Tuning a nanobody against a bacterial DUF1844 protein

The target is a bacterial DUF1844 domain-containing protein, possibly just one domain of it, and the binder is a 120-residue nanobody. Every structure here is predicted, and effects on binding are judged from those models, not measured.

Target sequence: MEKHDLVFQQLLMSFQMQGMITMGKIMNPATQKIERNLLIAQSTIDTLEALKEKTKGNLNDEEQKLIDRIIYDLKMNYADEVTREQKEKKEKEAKEKKTVDENKDKVDKNKEEEPNKAEEK

Starting nanobody: QVQLQESGGGLVQAGGSLRLSCAASGSSEIFFSMGWYRQAPGKQRELVAHSLIQFPPVYADSVKGRFTISRDNAKNTVYLQMNSLKPEDTAVYYCNARRFLLGMSYEEYWGQGTQVTVSS

The two are predicted to dock like this:
């Protein structure tokens, strides 16, 4: 009879799922979109490390291996996603600069102003 | 090897109810997601519902309030209670399950499907 063992495994799995959601590995169920939120991902890792420390000496071998594996996988993927986010930011800034330069060229050549819908938030 | 077996489909009149079941075999591990997709003739397969470990279930807008997903993790079985059925619910319903793999990836499994037909 190990109902609390099953529930503990489900708890660990929920943190793994939240890590995967916030690292953009699976769809966020609330928004139904692939999203990245690395602040929440790091908070998830910090929570698991605290849980590991607070349960020290009270986990069986399988539970210990499971929590260690989840923390390791989250940390490795977190480092990868931080790098990817920085690369994406640099690429976005370069494209935005190029788009601004192209719009200047269009305005100079065409003498046309694009009408925009002006609606306040 | 993981195998998903659906049951509970059939023919029902509009306004009626059906309960689908899907049992997973070939794994003692818990799936982080078990759920249902459906495909009507000539249409793309679409999500109906997901049961997620310790998260609220996810439903397609078209079934909210009429369908309820539930799960028995001890049996690796997911259920779909379908109430107030409409002819547009007619489709093949497929069980779906996902489990985590090493390296923050997951593996996805599909059942063979069960036909649900709603007559007016």
């Amino acid at each position: 009879m190990e109902k609390h063992d099953l529930v503990f495994q489900q708890l660990l799995m929920s943190f793994q799922m939240q890590g995967m959601i916030t690292m953009g590995k699976i769809m966020n169920p609330a928004t139904q979109k692939i999203e990245r939120n690395l602040l929440i991902a790091q908070s998830t890792i910090d929570t698991l490390e605290a849980l590991k420390e607070k349960t020290k000496g009270n986990l069986n071998d399988e539970e210990q291996k499971l929590i260690d594996r989840i923390i390791y996988d989250l940390k490795m993927n977190y480092a990868d996603e931080v790098t990817r986010e920085q690369k994406e930011k640099k690429e976005k800034e370069a494209k935005e600069k190029k788009t601004v330069d192209e719009n200047k060229d269009k305005v100079d050549k065409n003498k046309e102003e694009e009408p925009n819908k002006a609606e306040e938030k | 090897q993981v195998q998903l077996q659906e049951s509970g489909g059939g023919l029902v009149q509009a306004g009626g109810s059906l309960r689908l079941s899907c049992a997973a075999s070939g794994s003692s591990e818990i799936f982080f997601s078990m759920g249902w997709y459906r495909q009507a003739p000539g249409k793309q397969r679409e999500l109906v519902a997901h049961s997620l470990i310790q998260f609220p279930p996810v439903y397609a807008d078209s079934v909210k309030g009429r369908f309820t997903i539930s799960r028995d993790n001890a049996k690796n079985t997911v259920y779909l209670q379908m109430n107030s059925l409409k002819p547009e619910d007619t489709a093949v319903y497929y069980c779906n399950a996902r489990r985590f793999l090493l390296g923050m990836s997951y593996e996805e499994y599909w059942g063979q499907g069960t036909q649900v037909t709603v007559s007016s």

Residues are numbered sequentially along each chain, not by an antibody scheme. The site is largely helical and hydrophobic. The target's M13, M17 and M20 line one face of a helix, I26 and P29 lie in the following loop, and D73, L74 and N77 form another helical patch. All three of the nanobody's binding loops, CDR1 to CDR3, reach this surface. Each candidate is made from the best design so far, called the template.

1. With Q54G, predicted binding goes up. The CDR2 glutamine lies against the target's Q10 and S14, whereas glycine only grazes S14. Less contact is thus no handicap here: perhaps the glutamine fits awkwardly, or glycine lets the loop bend more comfortably. Q54G enters the template.

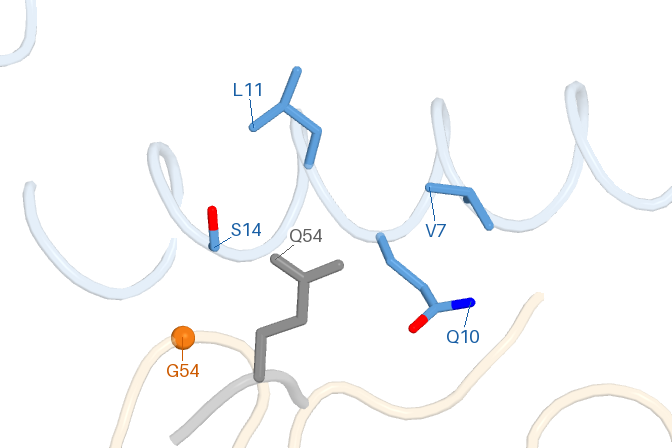
Q54G, with the old side chain in gray, the new residue in orange and the target's V7, Q10, L11 and S14 in blue. The close-ups each come from a single predicted structure, whose polar contacts are dashed; the text goes by what most predictions agree on, which may be fewer bonds.

2. For I30V/L52F/G103P/Y106H, the computed verdict is a loss. In the template, binder I30 touches target Q10 and M13, L52 touches target M17 and P29, G103 makes a backbone hydrogen bond to target D73, and Y106 rests on target I26. The candidate cannot be placed reliably, so its contacts are unknown. Proline lacks a backbone NH and might disturb the hydrogen bond, but any of the four substitutions could be responsible. None is kept.

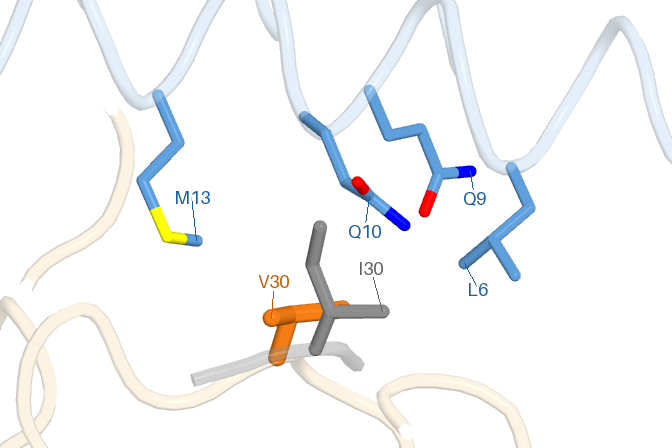
I30V beside the target's L6, Q9, Q10 and M13.

3. When L52I/F100S/L102F is modeled, the complex is destabilized. The template's F100, in CDR3, sits among target M13, Q16, M17 and M20, while its L102 leans on target R69 and its L52 on target M17 and P29. No trustworthy pose emerges for the candidate. Trading a central aromatic ring for a small polar serine is a plausible cause, though it is not tested alone. The template stands.

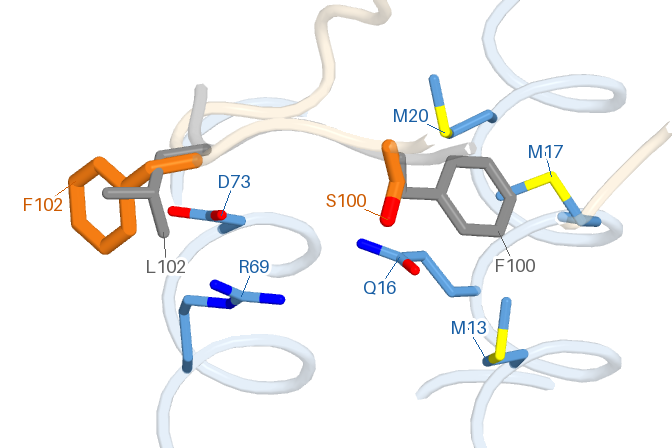
F100S and L102F with the target's M13, Q16, M17, M20, R69 and D73.

4. With L52Y, the nanobody is predicted to grip the target better. Tyrosine meets the same target residues as the CDR2 leucine, M17 and P29, while binder I30 loses contact with target Q10. Aromatic rings often pack well against methionine and proline, but the unchanged partners leave the reason for this gain open. L52Y is carried forward.

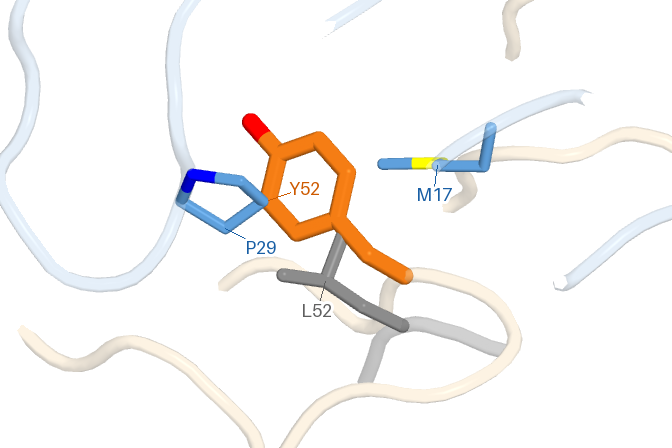
L52Y with the target's M17 and P29.

5. The M104L variant is expected to bind about as strongly as the template. At this CDR3 position, leucine keeps methionine's contacts with target M20, D73, L74 and N77 but no longer reaches M23. Elsewhere, binder I30 trades target L6 for Q10, and the binder's framework residue N73 also leaves L6. A shorter hydrophobic side chain seems adequate, but the template keeps methionine.

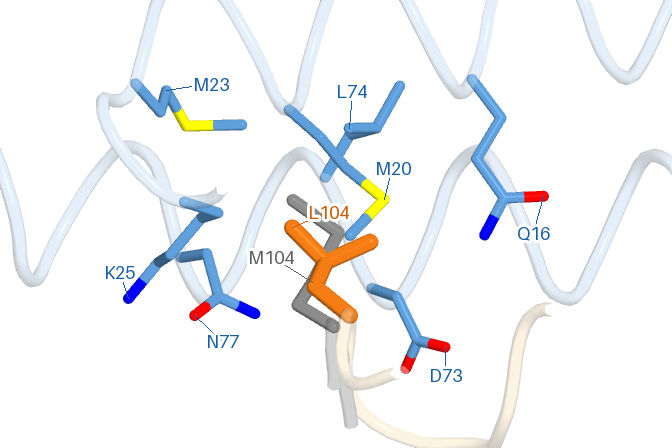
M104L among the target's M20, M23, D73, L74 and N77.

6. With S33G/F55Q/M104L, predicted binding rises. Position 33, in CDR1, has no lasting contact before or after. In CDR2, glutamine retains phenylalanine's contacts with target M17, I21 and P29. L104 touches target K25 in place of M23, binder F32 gains target I26, and binder N73 loses target L6. Since M104L alone is neutral, the gain probably involves one or both of the other substitutions. All three join the template.

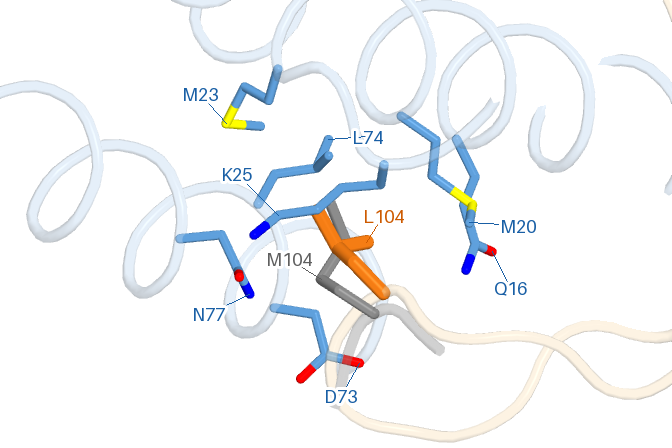
M104L with the target's M20, M23, K25, D73, L74 and N77.

7. For L104T, the predicted verdict is a loss. Leucine spans target M20, K25, D73, L74 and N77, whereas threonine holds no stable contact. Binder F100 picks up target I26, and binder I53 loses target Q10. Threonine is probably too short and polar to bridge these parts of the target, so L104 stays.

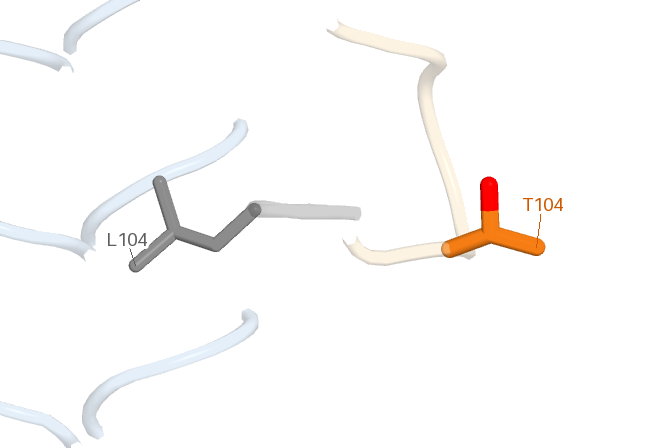
L104T, with the template laid onto the candidate's pose.

8. When Y52D/L104F/S105A/Y106D is modeled, the complex is greatly destabilized. The binder's Y52, L104 and Y106 all cover hydrophobic target surface, while its S105 merely brushes target M20. The candidate has no dependable pose. Charged aspartates should be poor partners for target M17, P29 and I26, and phenylalanine may not fit leucine's space, but these effects cannot be separated. The template is unchanged.

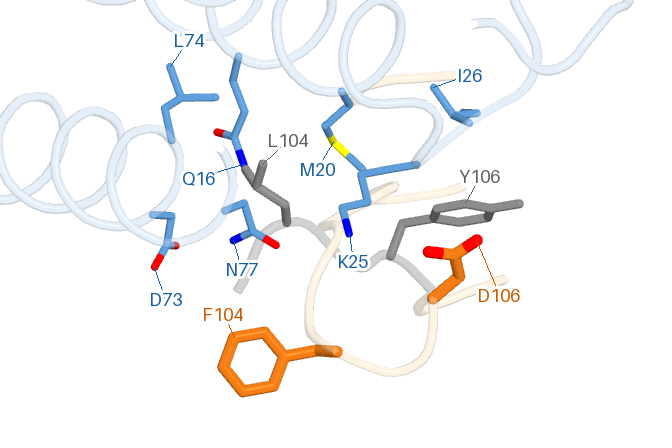
L104F and Y106D, laid onto the template's pose, with the target's M20, K25, I26, D73, L74 and N77.

9. With F100Y, the modeled grip is far worse. Phenylalanine nestles among target M13, Q16, M17 and M20. Tyrosine still lies against M13, Q16 and M20, and forms hydrogen bonds to the backbone of M13 and M17. New hydrogen bonds need not be a net benefit: stripping water from a hydroxyl and fitting it among methionines may cost more than the bonds return. F100 is retained.

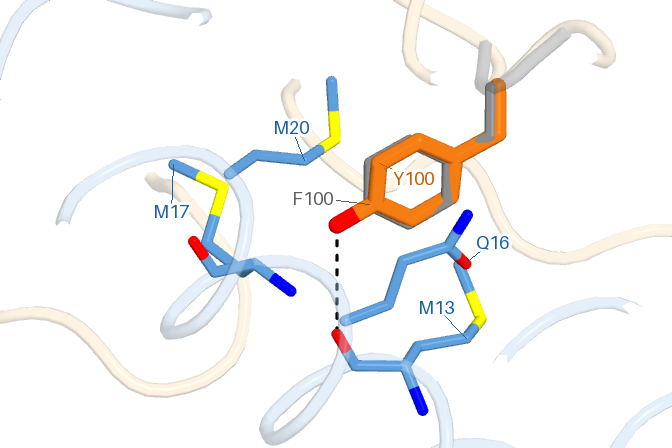
F100Y with the target's M13, Q16, M17 and M20.

10. The I30L/G103D/Y106F variant is predicted to be a much weaker binder than the template. Binder I30 lies on target L6, Q9 and M13, G103 bonds to target D73, and Y106 covers target I26, but their replacements cannot be located with confidence. An aspartate beside target D73 could be repelled by its like charge, although the other substitutions may matter too. All are dropped.

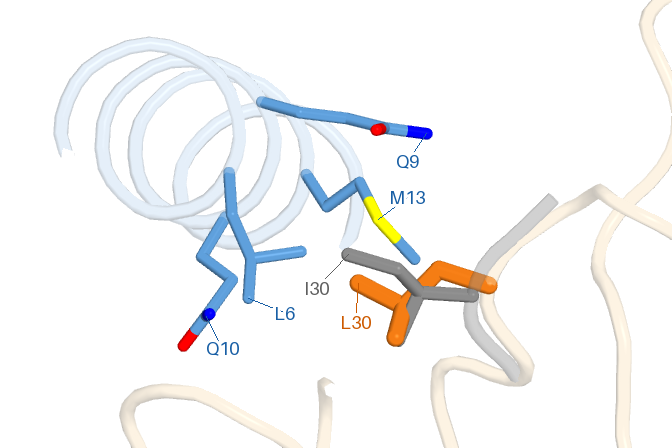
I30L, laid onto the template's pose, with the target's L6, Q9, Q10 and M13.

11. With E29N, predicted binding stays put. Neither glutamate nor asparagine at this CDR1 position touches the target consistently, so the negative charge appears to matter little. The template keeps E29.

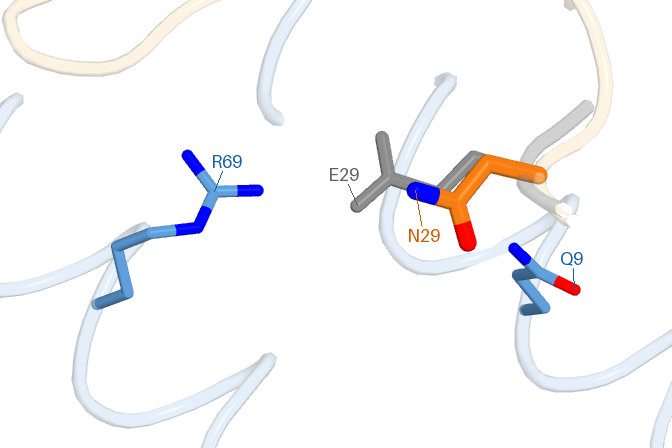
E29N with the target's Q9 and R69.

12. For R98L, the computed verdict is neutral. Although it belongs to CDR3, position 98 makes no persistent target contact as either arginine or leucine, which probably explains why so large a chemical change is tolerated. It is not adopted.

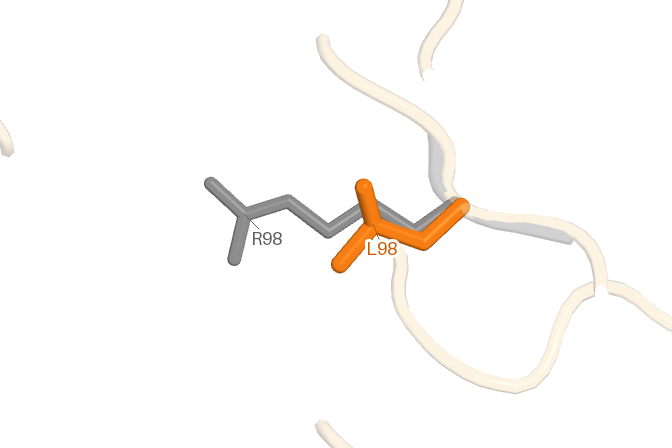
R98L in close-up.

13. When S28T is modeled, the complex is essentially unaffected. Threonine adds a methyl group in CDR1, but like serine it finds no regular partner on the target. The template remains as it is.

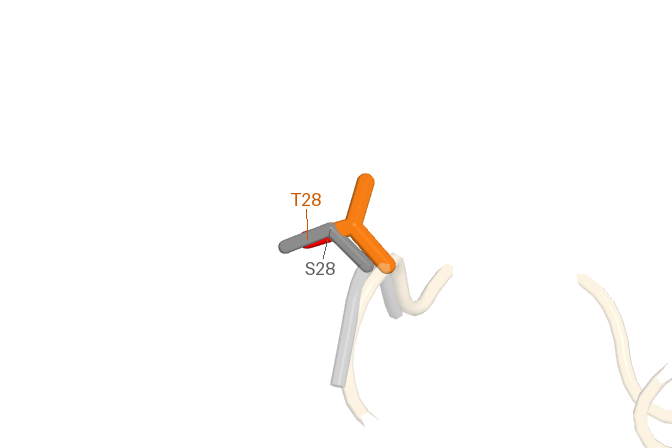
S28T in close-up.

14. With L102F/L104I/Y106W, the nanobody is expected to grip far worse. Where L102 rests on target R69, phenylalanine only skims R69 and D73. I104 keeps just target N77 from leucine's broad patch, and W106 stays on target I26, which binder F100 now also touches. Binder G103 loses its hydrogen bond to target D73, and binder Q55 leaves target I21 and P29. Isoleucine, like threonine, branches next to the backbone, a shape that may suit position 104 poorly, but the two larger rings could share the blame. Nothing is carried forward.

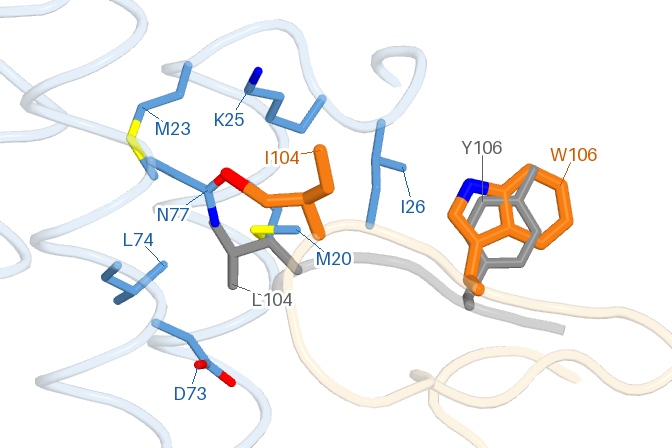
L104I and Y106W with the target's M20, K25, I26, D73, L74 and N77.

15. The S28T/E29N/L102P/G103N variant is predicted to bind more strongly than the template. Positions 28 and 29 still have no settled contact. P102 gives up leucine's contact with target R69 and only grazes D73, and binder Q55 loses target P29. N103 preserves the backbone hydrogen bond to target D73 and adds a hydrogen bond to target N77. Because S28T and E29N are each neutral alone, the CDR3 pair is the likelier source of the gain, whether through the new bond, a loop stiffened by proline, or both. All four substitutions enter the template.

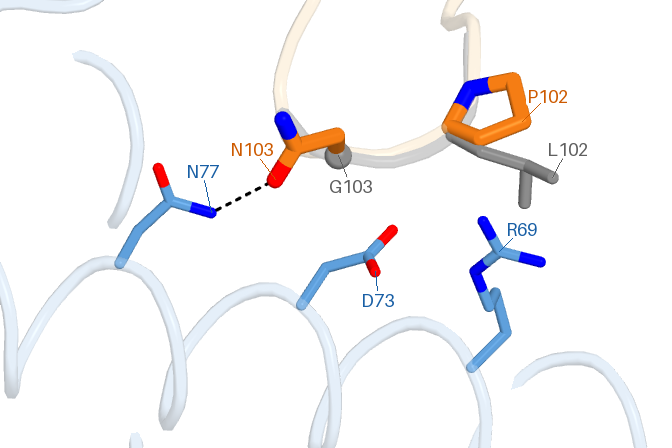
G103N and L102P with the target's R69, D73 and N77.

16. With Y52F, predicted binding falls sharply. Tyrosine touches target M17 and P29; phenylalanine keeps only P29, and the nanobody adopts a different pose. Only a hydroxyl is removed, so a ring alone does not seem to account for tyrosine's advantage. Yet no hydrogen bond to the target is seen for that hydroxyl, and leucine holds both contacts in earlier templates, so the contacts do not explain why it matters so much. Y52 stays.

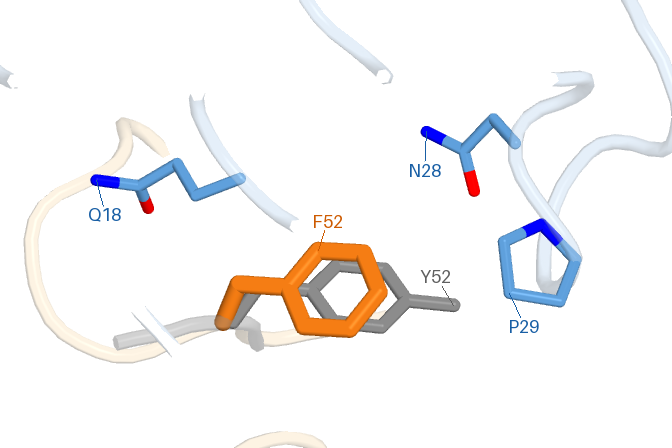
Y52F, with the template laid onto the candidate's pose, beside the target's Q18, N28 and P29.

17. For F100I/P102E/Y106F, the computed verdict is a large loss. The pose changes here too. I100 touches target Q10, M13 and M17, losing phenylalanine's hold on Q16 and M20. Position 102 moves from the edge of target D73 to the edge of M13, and position 106 shifts from target I26 to P29. Removing the ring at 100 may unseat CDR3, though the combined substitutions leave that uncertain. The template is kept.

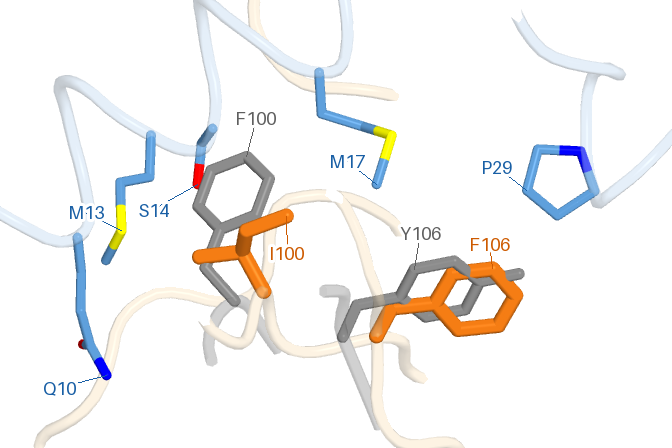
F100I and Y106F, with the template laid onto the candidate's pose, beside the target's Q10, M13, S14, M17 and P29.

The best design overall is candidate 15, which carries S28T/E29N/S33G/L52Y/Q54G/F55Q/L102P/G103N/M104L. It is predicted to bind far better than the starting nanobody, and its interface is modeled with confidence.

Final nanobody: QVQLQESGGGLVQAGGSLRLSCAASGSTNIFFGMGWYRQAPGKQRELVAHSYIGQPPVYADSVKGRFTISRDNAKNTVYLQMNSLKPEDTAVYYCNARRFLPNLSYEEYWGQGTQVTVSS

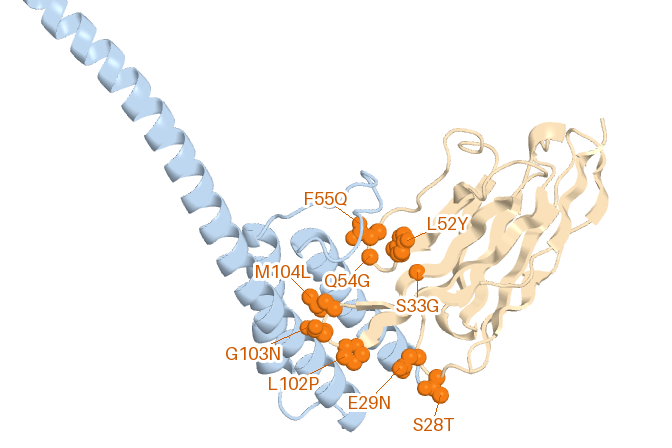
The final complex, with the target in pale blue, the nanobody in pale orange and the side chains that differ from the start as orange spheres.

The predictions favor a binder that covers this target's methionines with closely fitting, largely hydrophobic side chains. Three binder positions stand out: phenylalanine at 100 against target M13, Q16, M17 and M20; leucine or methionine at 104, bridging target M20 and the patch around L74; and tyrosine at 52 against target M17 and P29. The binder's I30, F32, I53, V58 and Y106 extend this cover, though none is tested alone.

Around that core, the favored design uses neutral amides for hydrogen bonds: binder N103 to target N77, binder Q55 to target Q18, and framework N73 to target Q10. It also keeps the backbone bond from position 103 to target D73. Glycine is preferred to glutamine at 54, while the single substitutions at 28, 29 and 98 make little difference.

The predictions argue most clearly against adding a hydroxyl at 100, removing the one at 52, or shortening 104 to threonine. On the weaker evidence of combined substitutions, they also disfavor losing the ring at 100 and placing aspartate against the target's hydrophobic surface or beside its D73.